The target was an SCP2 domain-containing protein from Alphaproteobacteria, and the sequence used may represent just one of its domains. Its site was formed by helices and adjoining loops, with aliphatic and aromatic side chains lying among charged ones.

Target sequence: MGFWGQRWVESSLSLKNLDPSLLMWDIRRNLNPEPLPPGRCTIQFQYPELPHAQRNWWMVIEGGKVDLCGFDPGYEVNLLVRSSLRTMTAIWMGFTRIPQELEAGRLELTGDRPIASAVQKWLALSTFAPEIRRVS

The binder was a 66-residue miniprotein with two helices, initially without a reliable placement on the target.

Starting sequence: QKSSRSKLDIVIEFMVIYIEIREKVFKRIEKENKNASEEEIERAVDKVMEYIEKIFLKLIREFLKR

Backbone model:
Amino acid sequence: MGFWGQRWVESSLSLKNLDPSLLMWDIRRNLNPEPLPPGRCTIQFQYPELPHAQRNWWMVIEGGKVDLCGFDPGYEVNLLVRSSLRTMTAIWMGFTRIPQELEAGRLELTGDRPIASAVQKWLALSTFAPEIRRVS
Amino acid sequence: QKSSRSKLDIVIEFMVIYIEIREKVFKRIEKENKNASEEEIERAVDKVMEYIEKIFLKLIREFLKR
């Protein structure tokens, strides 16, 4: 039985067992680098409730390319994005909005103010978010 | 009727399934096109996923209705 057989069993579980790498991959794919400063920009996503191996993720944006690292790439972090996985998923899918989550303290942004202020521009949404917002 | 699942839980299950399908499609296309660039593979994946996205949007609409 290969890796996929075990993953299939785990993937039939509820939201509480969402594999964070899947969310991070989708965010990386849609991230909009245009409002980010020139040069290298490193944005760290942290999910403190997750096991250590799944807690920290780094988006490294340089030259319009977005790379996702599951290990510390060693660059200075320009912005730390801290939330539960559930909160980030809800934002990503369009079920809630960043200002609401910031006010509630469920989303925290620490670091470079220009990058934090542009979060709604560079952090795009899931392909499904417009319809979810329309019907919810 | 039993409707204790939140709308958020339903949406997230759709997201999980969609992402897993996309990953499998990517791996299949990558294996079948070993000389293709990542951009070429992503474009081919997007084309296949257009059908899945339409189905999922319809399902999301139906499940979120009251």

All structures were computer models, and effects on binding were predicted from them, not measured. Each variant was compared with the parent sequence, the best design up to that point, and every change was made in the binder.

The first variant, V16W+L64M, left computed binding about where it was. It did adopt a defined position, with Trp16 in helix 1 against the target's Ser12, Leu13, Asn17, Leu18 and Leu22, and Met64 in helix 2 against target Phe95 and Val135. These contacts brought no clear advantage, and neither change was kept.

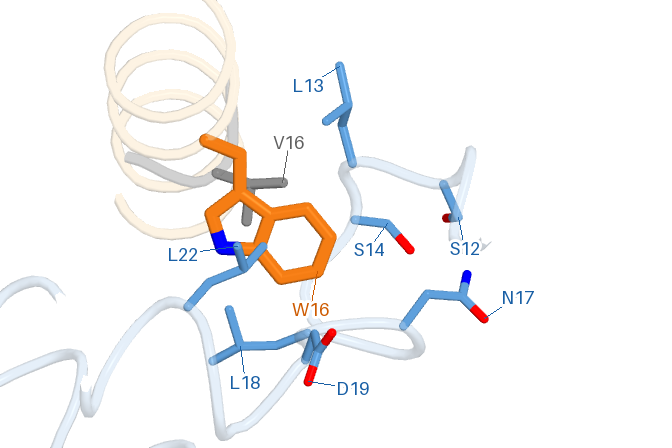
V16W is shown near target Leu13, Leu18 and Leu22, with the old side chain gray, the new one orange and target residues blue. The close-ups each come from a single predicted structure, whose polar contacts are dashed; the discussion ignores those that don't recur across predictions.

R61L, in helix 2, was disfavored by the calculation. It exchanged a positive charge for a hydrocarbon side chain, but neither version docked reliably, so no contact could explain the result.

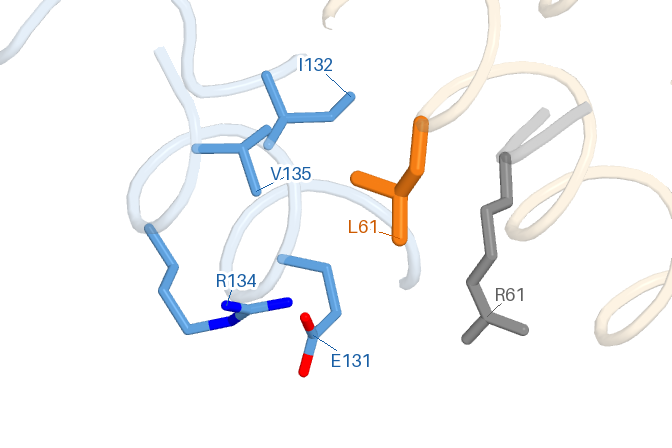
R61L is shown with target Glu131, Ile132, Arg134 and Val135.

Computed binding went down with E23T+E53D. The pair removed a charge from helix 1 and shortened an acidic side chain in helix 2, leaving the binder's position unresolved.

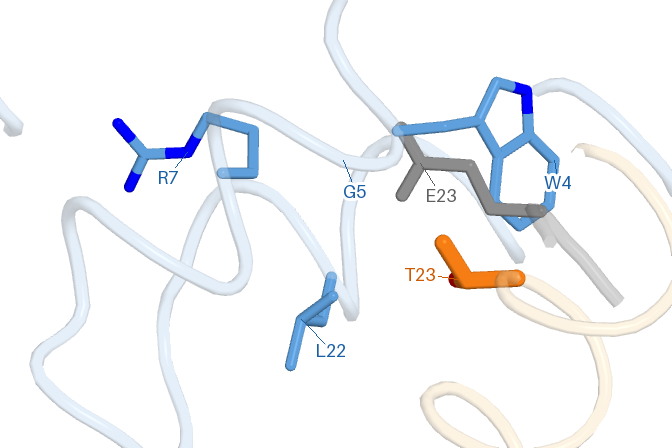
E23T appears with target Trp4, Arg7 and Leu22.

E20A+E53Y was predicted to diminish binding. Each helix gave up a glutamate for a less polar residue, yet no dependable interface emerged.

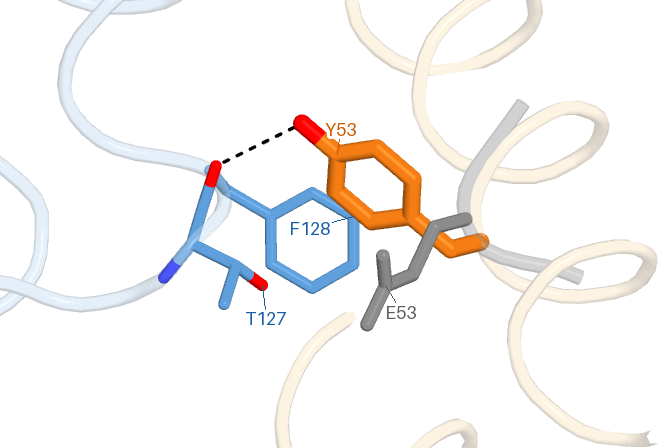
E53Y is drawn with target Thr127 and Phe128.

With I12P, the modelled interaction got weaker. Proline lacks the amide hydrogen needed for helical hydrogen bonding and may have disturbed helix 1, although there was no trustworthy complex to inspect.

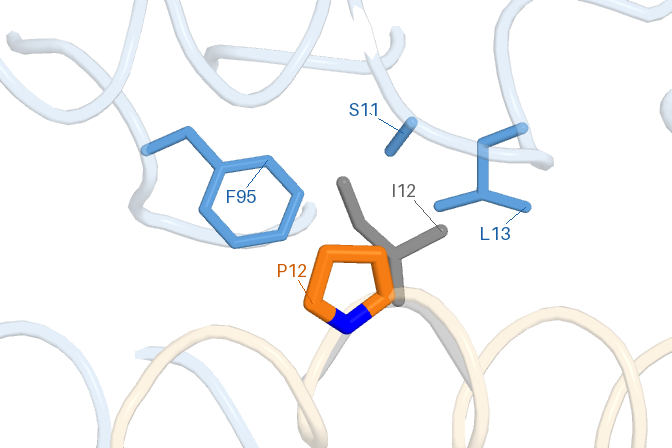
I12P is shown near target Ser11, Leu13 and Phe95, with the old binder laid onto the new pose.

L57H made little difference to the calculation. The binder's placement was uncertain with either leucine or the more polar histidine at this helix 2 position, and leucine was retained.

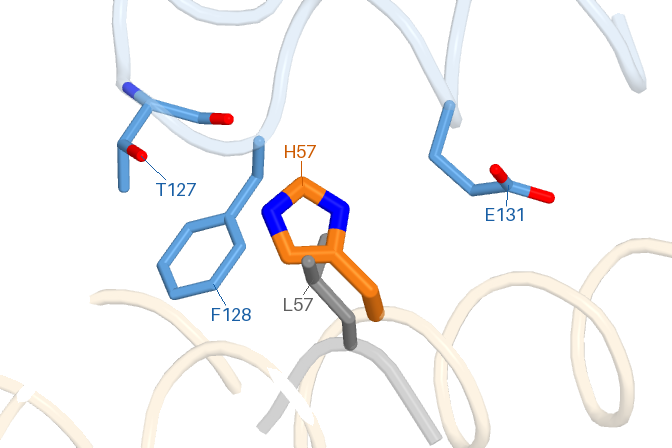
L57H appears with target Thr127, Phe128 and Glu131.

The calculation disfavored L57W+I60M. A bulky ring and a flexible hydrophobic chain on helix 2 did not settle the binder on the target.

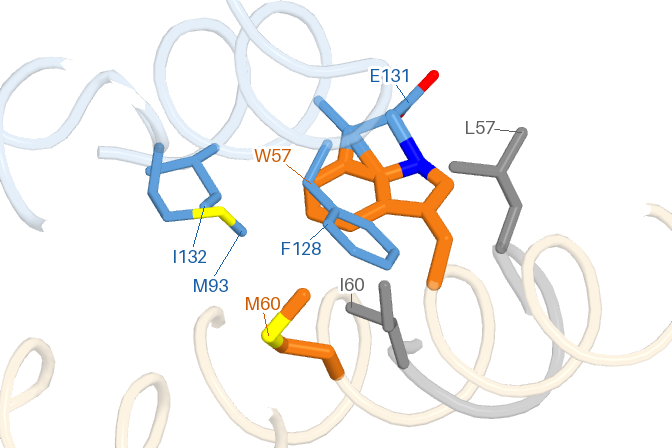
L57W+I60M is shown with target Met93, Phe128, Glu131 and Ile132.

V11I lowered computed binding. It added just one methylene group to helix 1, and the models were too uncertain to reveal why that mattered.

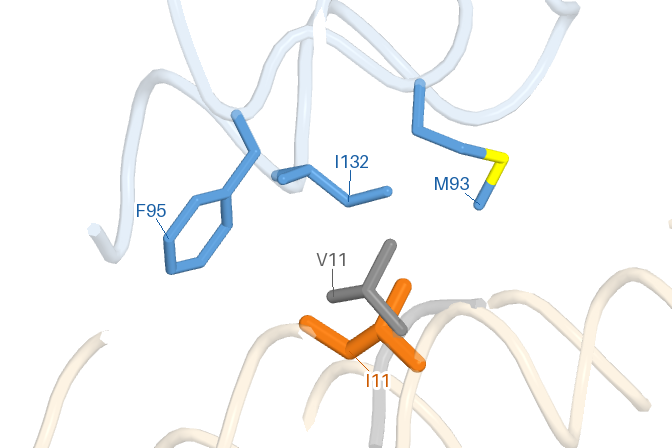
V11I is drawn with target Met93, Phe95 and Ile132.

I19V, the reverse exchange two turns along the helix, was predicted to diminish binding. Again there were no reliable contacts to interpret, and the starting design remained the parent sequence.

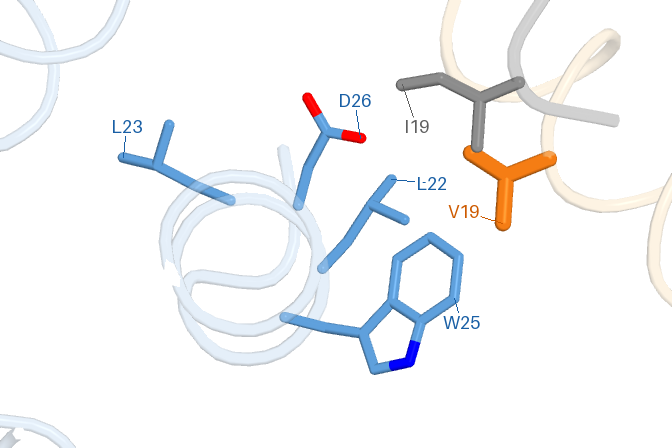
I19V appears with target Leu22, Leu23, Trp25 and Asp26.

V16F made the modelled interaction far stronger. The binder now took up a defined position, with Phe16 nestled against the target's Leu18, Asp19, Leu22, Leu23 and Thr89. A flat, nonpolar ring suited this leucine-rich patch and probably filled space that valine could not reach. The larger tryptophan, tried earlier alongside L64M, had met Leu18 and Leu22 but not Leu23 or Thr89, suggesting that shape mattered as well as bulk. This variant became the parent sequence.

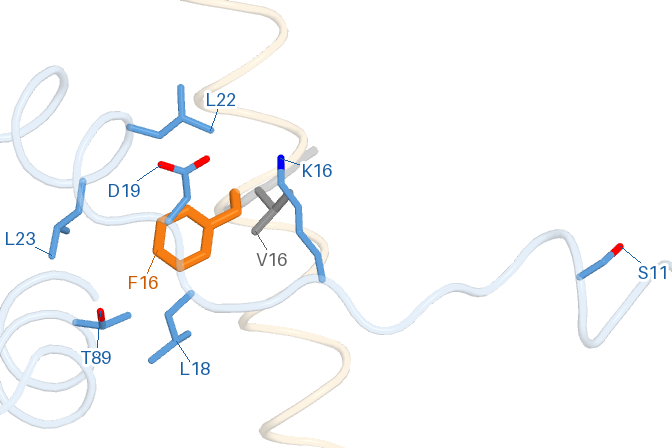
V16F is shown with target Leu18, Asp19, Leu22, Leu23 and Thr89.

Computed binding fell sharply with R5I+F56E. In the parent sequence, Arg5 of helix 1 only grazed target Leu15, whereas Phe56 of helix 2 rested on target Phe128. The variant no longer docked reliably. Placing a carboxylate where two aromatic residues had met was a plausible cause, but neither change was tested alone.

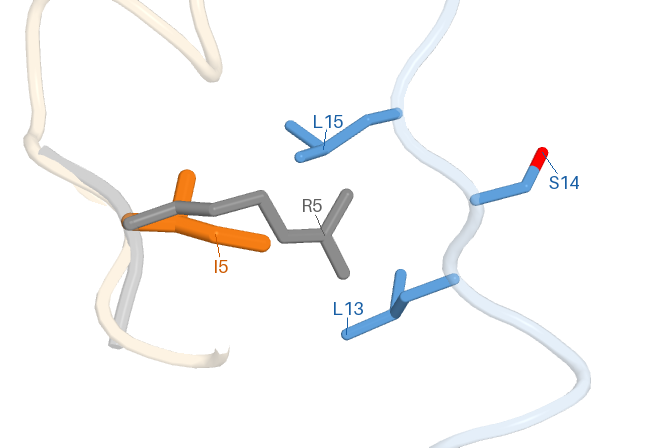
R5I is shown near target Leu13, Ser14 and Leu15, with the variant laid onto the earlier design's pose.

R5E+M15F was neither favored nor disfavored by the calculation. Glu5 traded the glancing contact of Arg5 for a backbone hydrogen bond with target Arg86. Further along helix 1, Met15 had touched target Met93, Phe128 and Ile132; Phe15 kept the first two and reached Leu23, Asp26, Thr89 and Trp92. The binder also shifted. Its Leu8 met target Arg86, its Arg61 met Val135 and its Ile12 moved from Met93 to Thr89, while its Ile19 and Arg22 left target Trp25. Gains and losses may have cancelled, and the pair was set aside.

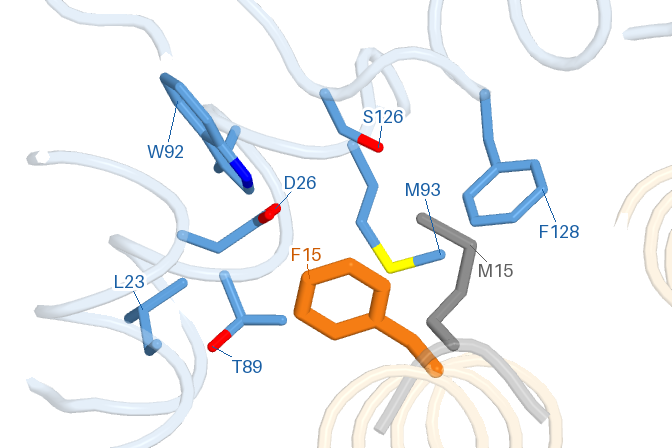
M15F is drawn with target Leu23, Thr89, Trp92, Met93 and Phe128.

L8I+M15F was predicted to boost binding. Ile8 in helix 1 lay against target Phe95, as leucine had. Phe15 gave up methionine's contact with target Ile132 but spanned Asp26, Thr89, Trp92, Met93 and Phe128, a largely nonpolar surface suited to an aromatic ring. Binder Ile12 again moved from Met93 to Thr89, and binder Ile60 picked up Ile132. This time the contacts with target Trp25 survived, which may explain the different outcome, although the benefit could not be assigned to either change alone. Both were carried forward.

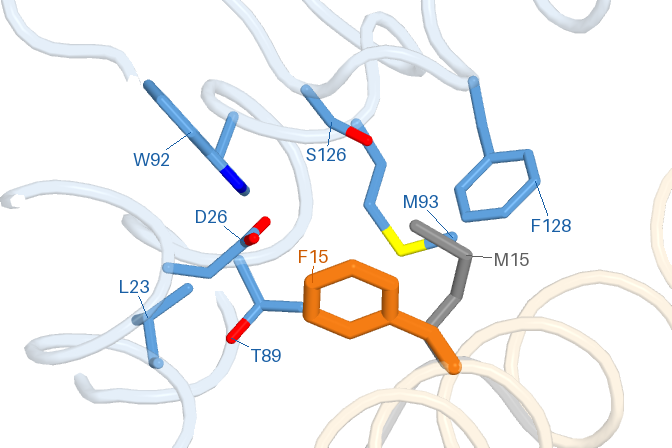
M15F appears with target Asp26, Thr89, Trp92, Met93 and Phe128.

F16T was strongly disfavored by the calculation. Of the target patch that Phe16 had covered, Thr16 reached only Leu18. The binder shifted, and its Phe15 gained target Leu23 but lost Phe128. A small, polar side chain apparently could not anchor helix 1 among the leucines.

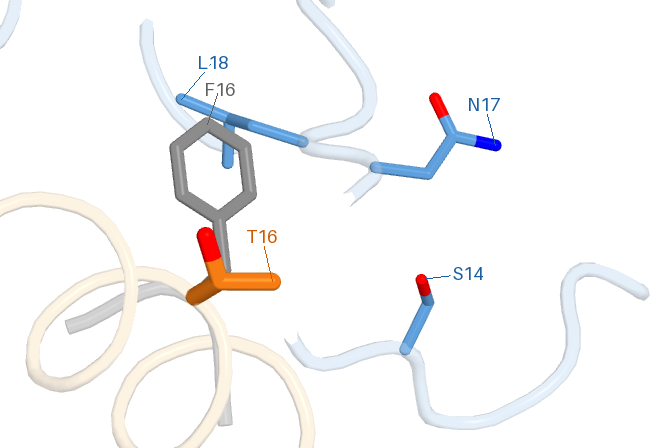
F16T is shown near target Ser14, Asn17 and Leu18, with the old binder laid onto the new pose.

Computed binding held roughly steady with E53T. Either side chain lay against target Phe128, suggesting that this helix 2 contact did not need a charge. Binder Phe15 lost touch with target Asp26 at little apparent cost, and the parent sequence stood.

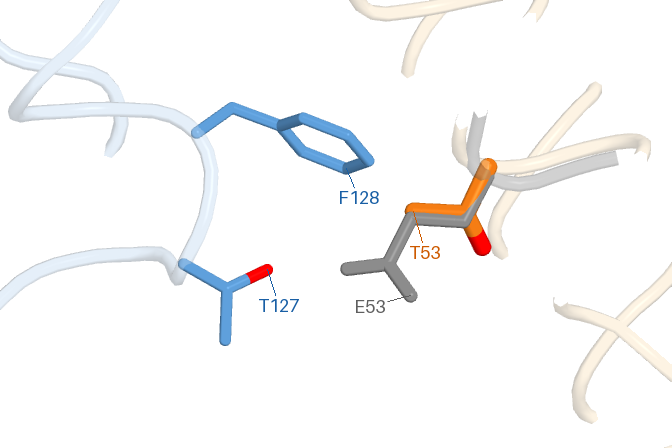
E53T is drawn with target Thr127 and Phe128.

The modelled interaction became much weaker with F16L+Y18W. Leu16 held on to target Leu18 and Leu22 but lost Asp19, Leu23 and Thr89, while Trp18 in helix 1 touched target Phe128 as tyrosine had. Binder Phe15 also lost Thr89, though binder Ile12 regained Met93. The reduced coverage suggested that hydrophobicity alone was insufficient at position 16, but the bulkier Trp18 could have contributed too.

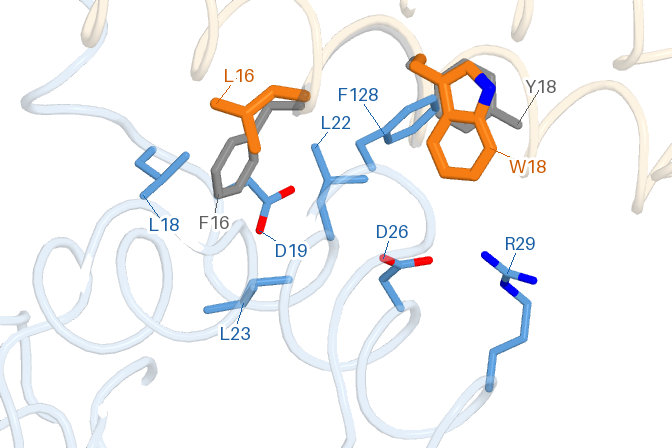
F16L+Y18W appears with target Leu18, Leu22, Leu23 and Phe128.

I8M had no appreciable effect on predicted binding. Methionine met target Phe95, as isoleucine and leucine had, while binder Phe15 lost contact with target Thr89. Position 8 seemed tolerant of different nonpolar shapes, and Ile8 was kept.

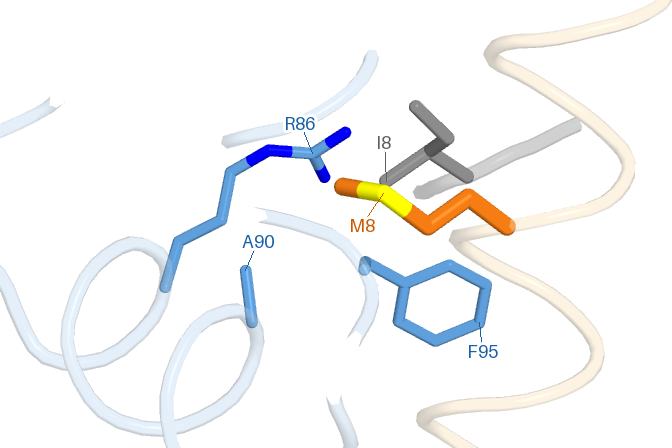
I8M is shown with target Arg86, Ala90 and Phe95.

With E23R, computed binding went up. Glu23 in helix 1 had touched only target Trp25. Arg23 preserved that contact, extended to target Leu22 and formed a hydrogen bond with target Ser21. Arginine probably suited this spot because its long stem could lie along nonpolar side chains while its tip reached a polar partner. The change was adopted.

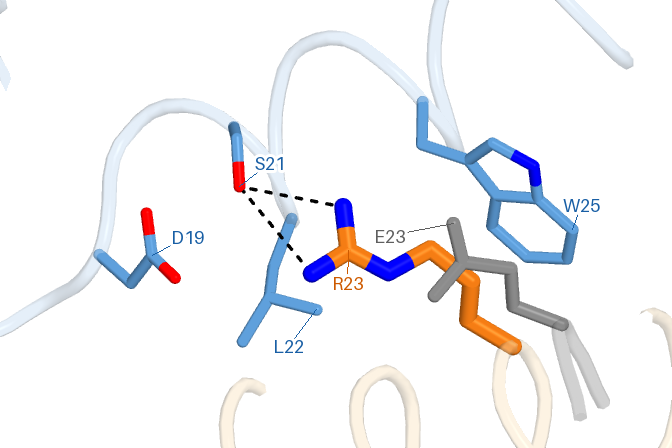
E23R is drawn with target Asp19, Ser21, Leu22 and Trp25.

The best design overall carried L8I+M15F+V16F+E23R. Its interface was modelled with confidence, and the calculation favored it greatly over the start.

Final sequence: QKSSRSKIDIVIEFFFIYIEIRRKVFKRIEKENKNASEEEIERAVDKVMEYIEKIFLKLIREFLKR

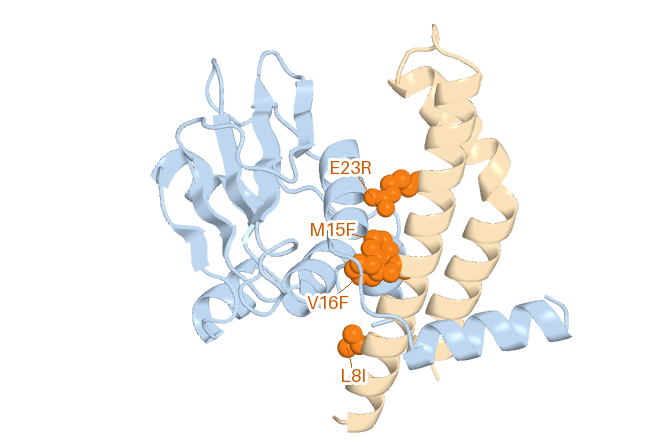
The whole final complex is shown with the target pale blue, the binder pale orange and the side chains that differ from the start as orange spheres.

Against this target, the predictions favored a nonpolar face on helix 1 built around two phenylalanines. The evidence was clearest for Phe16, set against target Leu18, Leu22, Leu23 and Thr89. Phe15, favored in combination with Ile8, covered target Trp92, Met93 and Phe128. Aliphatic residues at binder positions 8, 11 and 12 met target Phe95, while binder Ile19, Arg23 and Phe26 gathered at target Trp25, with a long hydrogen bond donor preferred over glutamate at position 23. From helix 2, the hydrophobic Phe56, Leu57 and Ile60 lay against target Phe128, and Leu64 reached target Phe95, Ile132 and Val135.

Salt bridges completed the modelled interface, pairing binder Asp9, Glu38, Glu42 and Arg61 with target Arg86, Arg28, Arg29 and Glu131, respectively, although none was probed once the binder had a settled position. The predictions argued against a small or polar residue at position 16, proline at position 12 and, less certainly because they came in paired changes, leucine at position 16 or a negative charge at position 56.